The target is the bacterial Doc toxin (death on curing protein).

Target sequence: MSFTVVILHSAKIHLKDLKSYLTRQFSSATWQATYEQLKQAIRRLETQPYVGSIPEEIETLNLSQYRQVICGMNRIIYEVRDQTVYIHIIVDTRKNLQALLLKNLIQ

Starting antibody Fv, numbered sequentially along each chain: VH: QVQLQQSGAEVKKPGESLKISCEASGYNVTSSGIGWVRQMPGKGLEWMGIIYWNNGKTRYSPPFQGQVTITADRSITTAYLEWSSLKASDTAMYYCARAEIWLFDDEYDPWGQGTLVTVSS VL: DIQMTQSPDSLAVSLGERATINCESSQTLSDDDDDVDYLAWYQQKPGQPPKLLISWADTRASGVPDRFSGSGSGTSFTLTISSLQAEDVAVYYCQQALNKPVTFGQGTRLEIK

A model of the two together, with the target as the first chain:
């Protein structure tokens, strides 16, 4: 079964910020490797949308519609609806997920 | 292996119709598109338009709007480029290419091998 | 429409030397406060289809050798081959990925001197 993947505007912004951060703080090679890993993880969701777990930080907040997959130092936060995977957040695993989810839900 | 396999070379006369194909394999097409690019003999690349697999929507570059039709059949993962009436000026190499869905659908990888269309009297 | 202009139209470089190809857009290829420039580079070897080399002005596609690098921002971009190899003989195209219709530069033909 194949799912459509939609990368939401918020996730595109997050990815652009990640590129800038990794290139500046580490190297373009680090960014290139990270970008390839993220692409592979997202393509996997086209066929395995439920492989991700529900983030512990939000499980008690009645936001269990969100799932995550860990990709190196980053995580991809997504939602599955009607055979579509919506990529909401792509961020470093150290970021405060609750704040990010609340911010994106208001948008 | 991700592949775009195009139909073979065509030799046509002005006024004839033609439909060339681009078959995608080796990946999940659902979240991607197929773009078409013309390369006239000895010339550069010209973007013609794109079709998205999931909803069949098309976008055309203005010079090609109304001049060609881009379609797709998801059941056989094949996209098509069609002329209802060919002109000699349609003589060119035609490439299909997968629109990368990662951030934007305007980045193309991989490309098909090309279909040479020759239109002459 | 965004116009893309490459220079030079053709270039001959000795093996092992640096090759530099420039691309200029008629308008900025970045979003508002975005550090990302929506510029791609393609390589087309004789008798072959184009191949993606660089995305986002500076990000090498998978499998592209380290000798290829992209740089630039705004309206001015550069493709550099740090040490030319025989297999690098090709026509190189820049392409803007900001707006439709998608547009390519006219191409730069690279040969061995």
């Amino acid at each position: 079964m194949s799912f459509t993947v939609v990368i939401l505007h918020s996730a595109k912004i997050h990815l652009k910020d990640l590129k800038s951060y990794l290139t500046r703080q580490f190297s373009s090679a680090t960014w290139q490797a990270t970008y390839e890993q993220l692409k592979q993880a997202i393509r996997r969701l086209e066929t395995q949308p439920y492989v991700g777990s529900i983030p512990e930080e939000i499980e008690t907040l009645n936001l269990s519609q969100y799932r995550q997959v860990i990709c190196g130092m980053n995580r991809i936060i997504y939602e599955v609806r009607d055979q579509t995977v919506y990529i909401h957040i792509i961020v470093d695993t150290r970021k405060n997920l609750q704040a990010l989810l609340l911010k994106n839900l208001i948008q | 292996q991700v592949q775009l396999q195009q139909s073979g070379a065509e030799v046509k006369k002005p006024g004839e119709s033609l439909k060339i194909s681009c078959e995608a394999s080796g990946y999940n097409v659902t979240s991607s598109g197929i773009g078409w690019v013309r390369q006239m003999p000895g010339k550069g690349l010209e973007w013609m338009g794109i079709i998205y697999w999931n909803n069949g929507k098309t976008r055309y570059s203005p010079p090609f709007q109304g001049q060609v039709t881009i379609t797709a059949d998801r059941s056989i993962t094949t996209a098509y480029l069609e002329w209802s009436s060919l002109k000699a000026s349609d003589t060119a190499m035609y490439y299909c290419a997968r629109a990368e869905i990662w951030l934007f659908d305007d980045e193309y990888d991989p490309w098909g091998q090309g279909t040479l269309v020759t239109v002459s009297s | 429409d965004i116009q893309m202009t490459q220079s030079p139209d053709s270039l001959a470089v000795s093996l092992g030397e640096r090759a530099t190809i420039n691309c200029e857009s008629s308008q900025t290829l970045s979003d508002d406060d975005d550090d990302v420039d929506y510029l791609a580079w393609y390589q087309q070897k004789p008798g072959q289809p184009p191949k993606l080399l660089i995305s986002w002005a500076d990000t090498r596609a998978s499998g592209v050798p380290d000798r290829f690098s992209g740089s630039g921002s705004g309206t001015s971009f550069t493709l550099t081959i740090s040490s030319l190899q025989a297999e690098d003989v090709a026509v190189y195209y820049c392409q803007q990925a900001l707006n439709k219709p998608v547009t390519f530069g006219q191409g730069t033909r690279l040969e061995i001197k």

Every structure and binding effect described here was predicted by computation, not measured.

The first round combined heavy Ser31→His/Phe104→Leu with light Val36→Thr/Arg60→Ser, and ranked lower than the starting design. Heavy Ser31, in CDR-H1, had hydrogen-bonded to the target's Val5 backbone and Glu46, and light Arg60 to its Gln32. The other two residues had rested against target Lys16. The variant could not be placed reliably, so the responsible mutation was unclear.

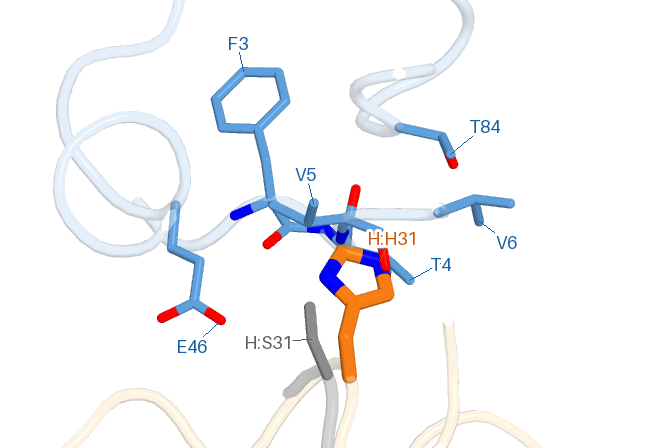
Heavy Ser31→His overlaid on the parent's pose near target Val5 and Glu46, with the old side chain gray, the new one orange and target residues blue. These views use one predicted model apiece and draw its polar contacts as dashes; some don't hold up in repeat predictions, and the text doesn't count them.

Heavy Arg98→Ile/Phe104→Tyr with light Asp34→Asn/Arg60→Gln was disfavored by the calculation. Removing heavy Arg98 might have eased repulsion from target Arg43, but neutralizing light Asp34 in CDR-L1 gave up a salt bridge to target Lys16. With the binding mode uncertain, that trade remained an inference.

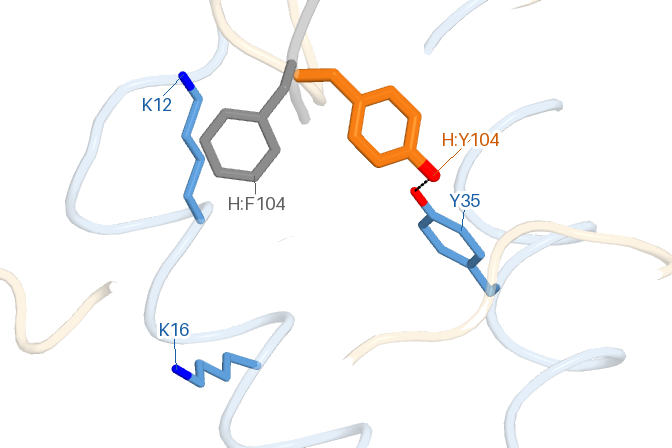
Heavy Phe104→Tyr with target Lys12, Lys16 and Tyr35.

Predicted affinity decreased with heavy Glu100→Leu and light Asp34→Leu/Val36→Ile/Ser62→Asp. Heavy Glu100 and light Asp34 had formed salt bridges with target Arg43 and Lys16, which leucine cannot do. Light Ser62→Asp also put an acid where serine had grazed target Glu36. Poorer charge matching was a plausible cause, although no dependable pose emerged.

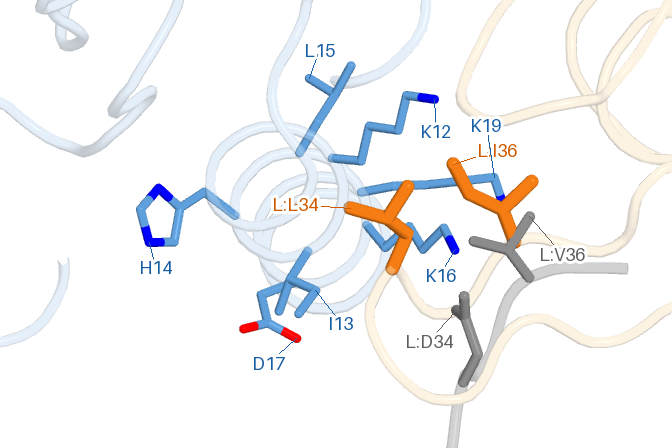
Light Asp34→Leu/Val36→Ile overlaid on the parent's pose near target Lys12, Leu15 and Lys16.

Round four, heavy Asn28→Asp/Asn54→Glu with light Asp58→Tyr/Ser62→Asp, gave a poorer predicted binder. Heavy Asn28 had hydrogen-bonded to target Ser2 and lain against Glu46, an awkward neighbor for a new acid. Light Asp58, in CDR-L2, had paired with target Lys19. Repulsion or the loss of that pair could have mattered, but the new contacts were unresolved.

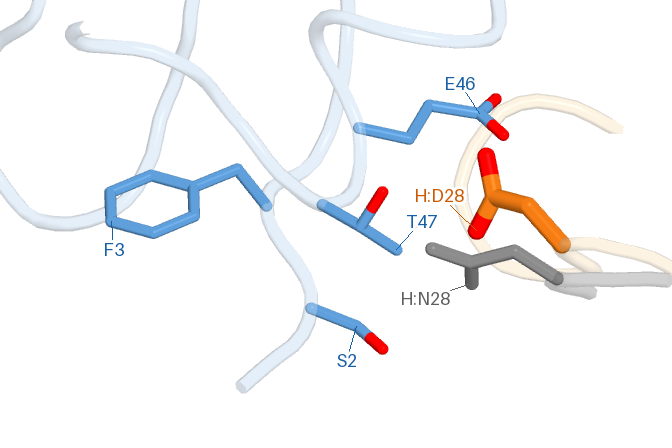
Heavy Asn28→Asp overlaid on the parent's pose near target Ser2, Glu46 and Thr47.

Heavy Ser31→Ala/Leu103→Met was predicted to destabilize the complex. Alanine lacks the hydroxyl available for hydrogen bonding at heavy 31, while methionine is more flexible than the CDR-H3 leucine that had touched target Lys12 and Leu15. The model settled on no clear arrangement, and the two effects could not be separated.

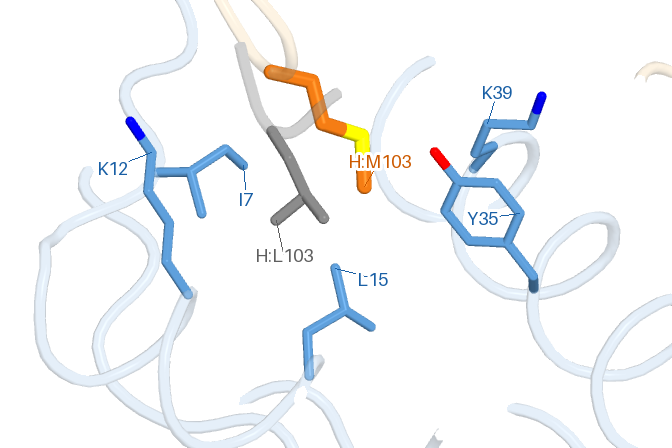
Heavy Leu103→Met with target Ile7, Lys12 and Leu15.

With heavy Ser31→Asn alone, predicted affinity increased. The asparagine hydrogen-bonded to the target backbone at both Phe3 and Val5 and packed against Thr4 and Val5. An amide can both donate and accept hydrogen bonds, which probably suited the exposed edge of this strand. The serine's bond to target Glu46 was not seen, and light Thr59 lost its packing against target Tyr35. This variant became the parent.

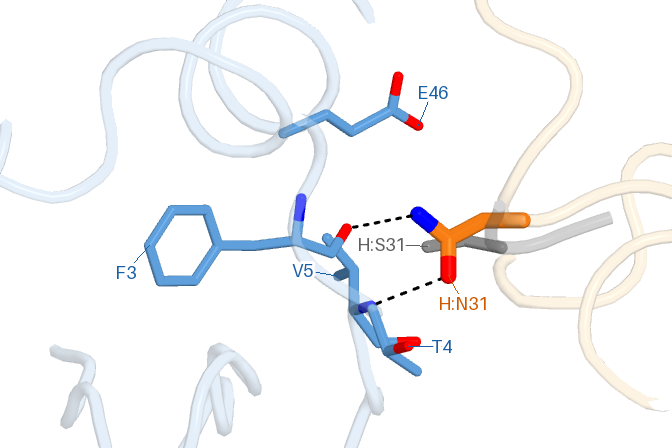
Heavy Ser31→Asn with target Phe3, Thr4, Val5 and Glu46.

Heavy Asn28→Gly/Phe104→Met with light Asp34→Tyr/Asp58→Tyr ranked far below the new parent. Glycine removed the side chain bonded to target Ser2, and the tyrosines replaced the acids paired with target Lys16 and Lys19. Heavy Phe104 had made no stable contact in this parent. The lost salt bridges were likely contributors, though the variant's placement was unreliable.

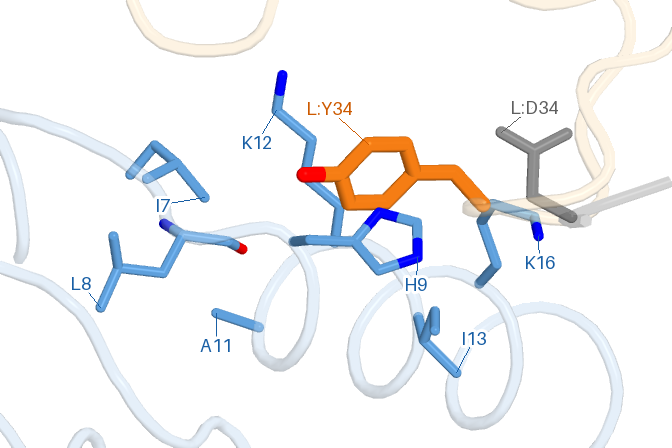
Light Asp34→Tyr overlaid on the parent's pose near target Lys12, Ile13 and Lys16.

The calculation strongly disfavored light Asp34→Phe/Asp35→Asn/Trp56→Phe/Arg60→His. These mutations stripped negative charge from around target Lys16, shrank the ring lying against target Lys19 and Trp31, and replaced the arginine bonded to target Gln32. Any of them could have hurt, and no trustworthy structure was available to distinguish them.

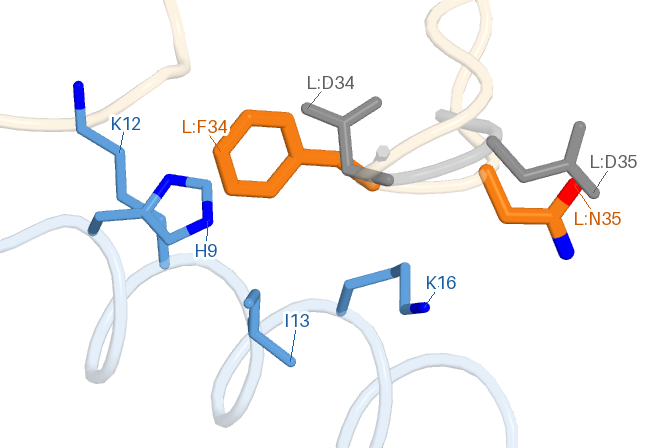
Light Asp34→Phe/Asp35→Asn with target His9, Lys12, Ile13 and Lys16.

Heavy Leu103→Trp left predicted affinity essentially unchanged. In the parent, leucine had touched target Ile7 and Lys39. Tryptophan kept those contacts and also reached Leu15, Tyr35, Leu38 and Ile42. The largely hydrophobic surface evidently had room for the ring, but the contacts did not explain why broader packing brought no gain. The parent was retained.

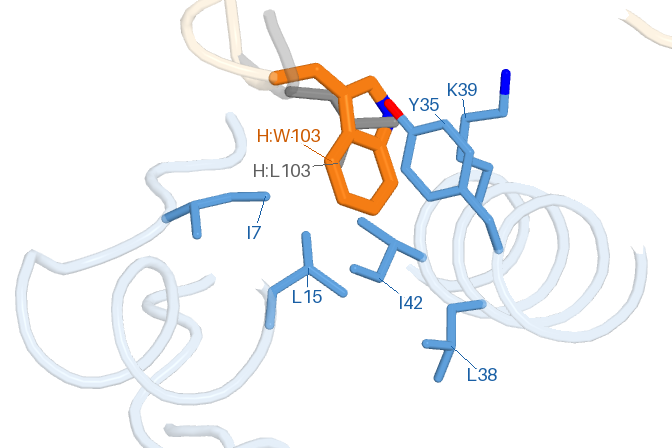
Heavy Leu103→Trp with target Ile7, Leu15, Tyr35, Leu38, Lys39 and Ile42.

Round ten joined heavy Leu103→Trp to light Val36→Asp/Tyr38→Glu/Pro101→Thr and was favored by the calculation. The tryptophan now lay against target Ile7, Ala11, Lys12, Leu15 and Tyr35. Light Asp36 touched target Lys16 as valine had, while light 38 and 101 made no persistent contact before or after. Because tryptophan alone had been neutral, the gain appeared to need one or more of the light mutations, perhaps through added negative charge near the target's lysines. All four were carried forward.

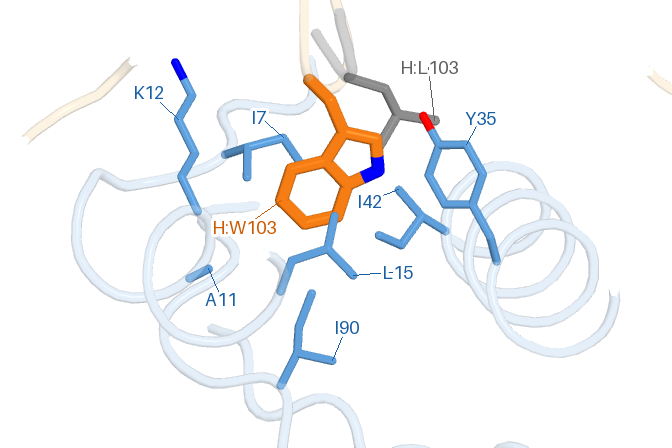
Heavy Leu103→Trp with target Ile7, Ala11, Lys12, Leu15 and Tyr35.

Heavy Thr30→His/Glu107→Val gave a better predicted binder. Threonine had touched target Ser2, and the longer histidine added packing and a hydrogen bond with Thr4. Heavy Glu107 had only brushed target Lys39, and valine made no lasting contact. A fuller hold on the target's N-terminal segment was the visible change, but neither mutation was tested alone. Both entered the parent.

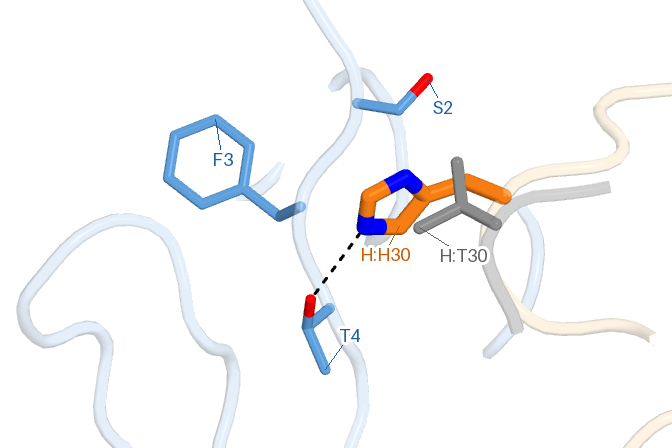
Heavy Thr30→His with target Ser2, Phe3 and Thr4.

Predicted affinity decreased sharply with heavy Asn31→Asp. In this parent, the asparagine had hydrogen-bonded to target Glu46 as well as the Phe3 and Val5 backbone. Aspartate has nearly the same shape, but lacks the amide's donor group and would bring a negative charge beside Glu46. Although the variant had no well-defined pose, this single mutation suggested that the site depended on hydrogen-bond donation, neutrality or both.

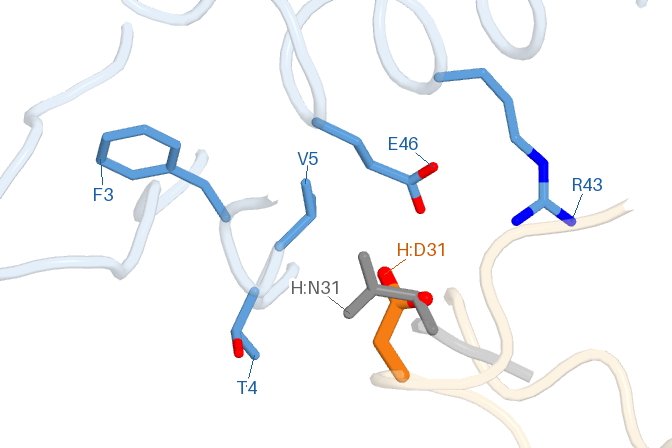
Heavy Asn31→Asp with target Phe3, Val5, Arg43 and Glu46.

Heavy Asn28→Pro/Ile101→Thr/Asp105→Glu with light Leu98→Tyr was predicted to stabilize the complex. Heavy 28 exchanged its hydrogen bond to target Ser2 for packing against Glu46 and Thr47, and proline may also have stiffened CDR-H1. Heavy Glu105 kept the aspartate's hydrogen bond to target Tyr35, and heavy Trp103 gained one to the same residue. Heavy 101 and light 98 stayed out of steady contact. The contributions could not be separated, and the whole set was kept.

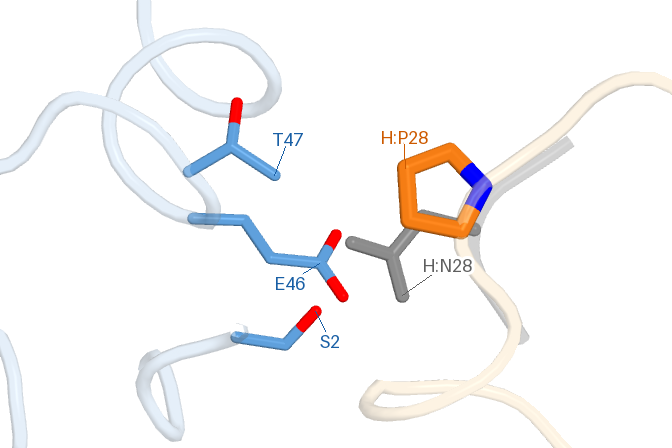
Heavy Asn28→Pro with target Ser2, Glu46 and Thr47.

Heavy Pro28→Asn/His30→Asn ranked much lower than its parent. Heavy Asn28 regained the bond to target Ser2 and heavy Asn30 bonded to the target's Phe3 backbone, but the proline's and histidine's packing disappeared, along with the bond to target Thr4. Farther away, heavy Trp103 lost contact with target Ile7, and both it and heavy Glu105 lost their bonds to target Tyr35. The CDR-H1 rings may therefore have helped seat CDR-H3 as well.

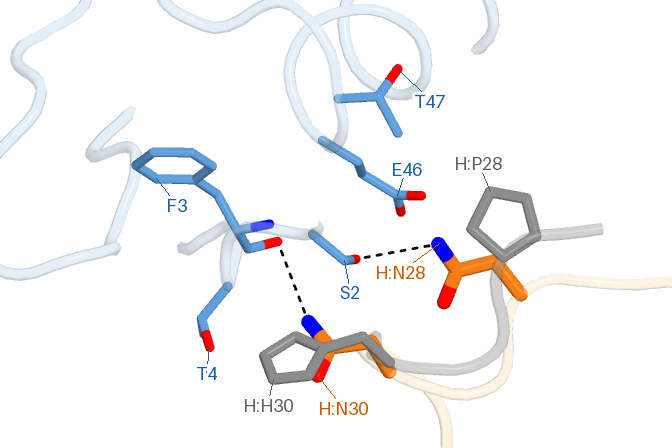
Heavy Pro28→Asn/His30→Asn with target Ser2, Phe3, Thr4, Glu46 and Thr47.

The best design came from round thirteen. It was a far better predicted binder than the start, with a confidently modelled interface.

Final sequences: VH: QVQLQQSGAEVKKPGESLKISCEASGYPVHNSGIGWVRQMPGKGLEWMGIIYWNNGKTRYSPPFQGQVTITADRSITTAYLEWSSLKASDTAMYYCARAETWWFEDVYDPWGQGTLVTVSS VL: DIQMTQSPDSLAVSLGERATINCESSQTLSDDDDDDDELAWYQQKPGQPPKLLISWADTRASGVPDRFSGSGSGTSFTLTISSLQAEDVAVYYCQQAYNKTVTFGQGTRLEIK

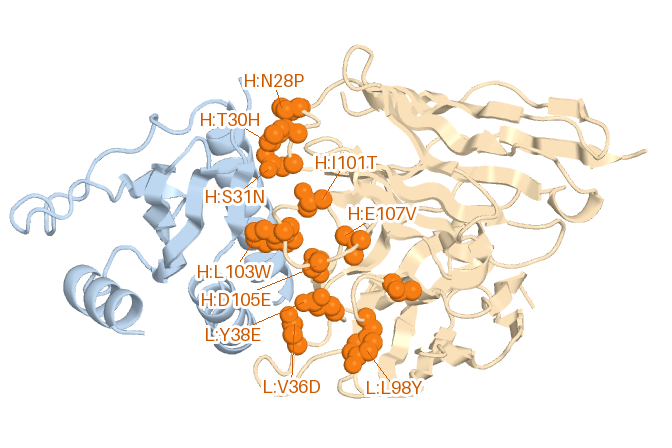
The whole final complex, with the target pale blue, the binder pale orange and side chains that differ from the start as orange spheres.

Overall, the predictions favored a neutral amide at heavy 31, bonding to the target's Phe3 and Val5 backbone and Glu46. This was the only gain traced to a single mutation. Beside it, they favored heavy Pro28 against target Glu46 and Thr47, and heavy His30 against target Ser2 and Thr4.

At the center, the favored design used large aromatics. Heavy Trp102 and Trp103 covered the target surface around Ile7, Leu15, Tyr35, Lys39 and Ile42, while heavy Trp103 and Glu105 hydrogen-bonded to Tyr35. Light Trp56 packed against target Leu15, Lys16, Lys19, Trp31 and Tyr35, and light Thr59 and Arg60 bonded to target Trp31 and Gln32.

Around this core, the predictions favored acids facing the target's basic residues: heavy Glu100 with Arg43, light Asp58 with Lys19, and light Asp34 and Glu38 with Lys12 in the final model. Every variant that removed the acid at heavy 100, light 34 or light 58 ranked lower, though always alongside other mutations. The calculations argued most clearly against aspartate at heavy 31 and against replacing both CDR-H1 rings with asparagine, and extra bulk at heavy 103 was not enough by itself.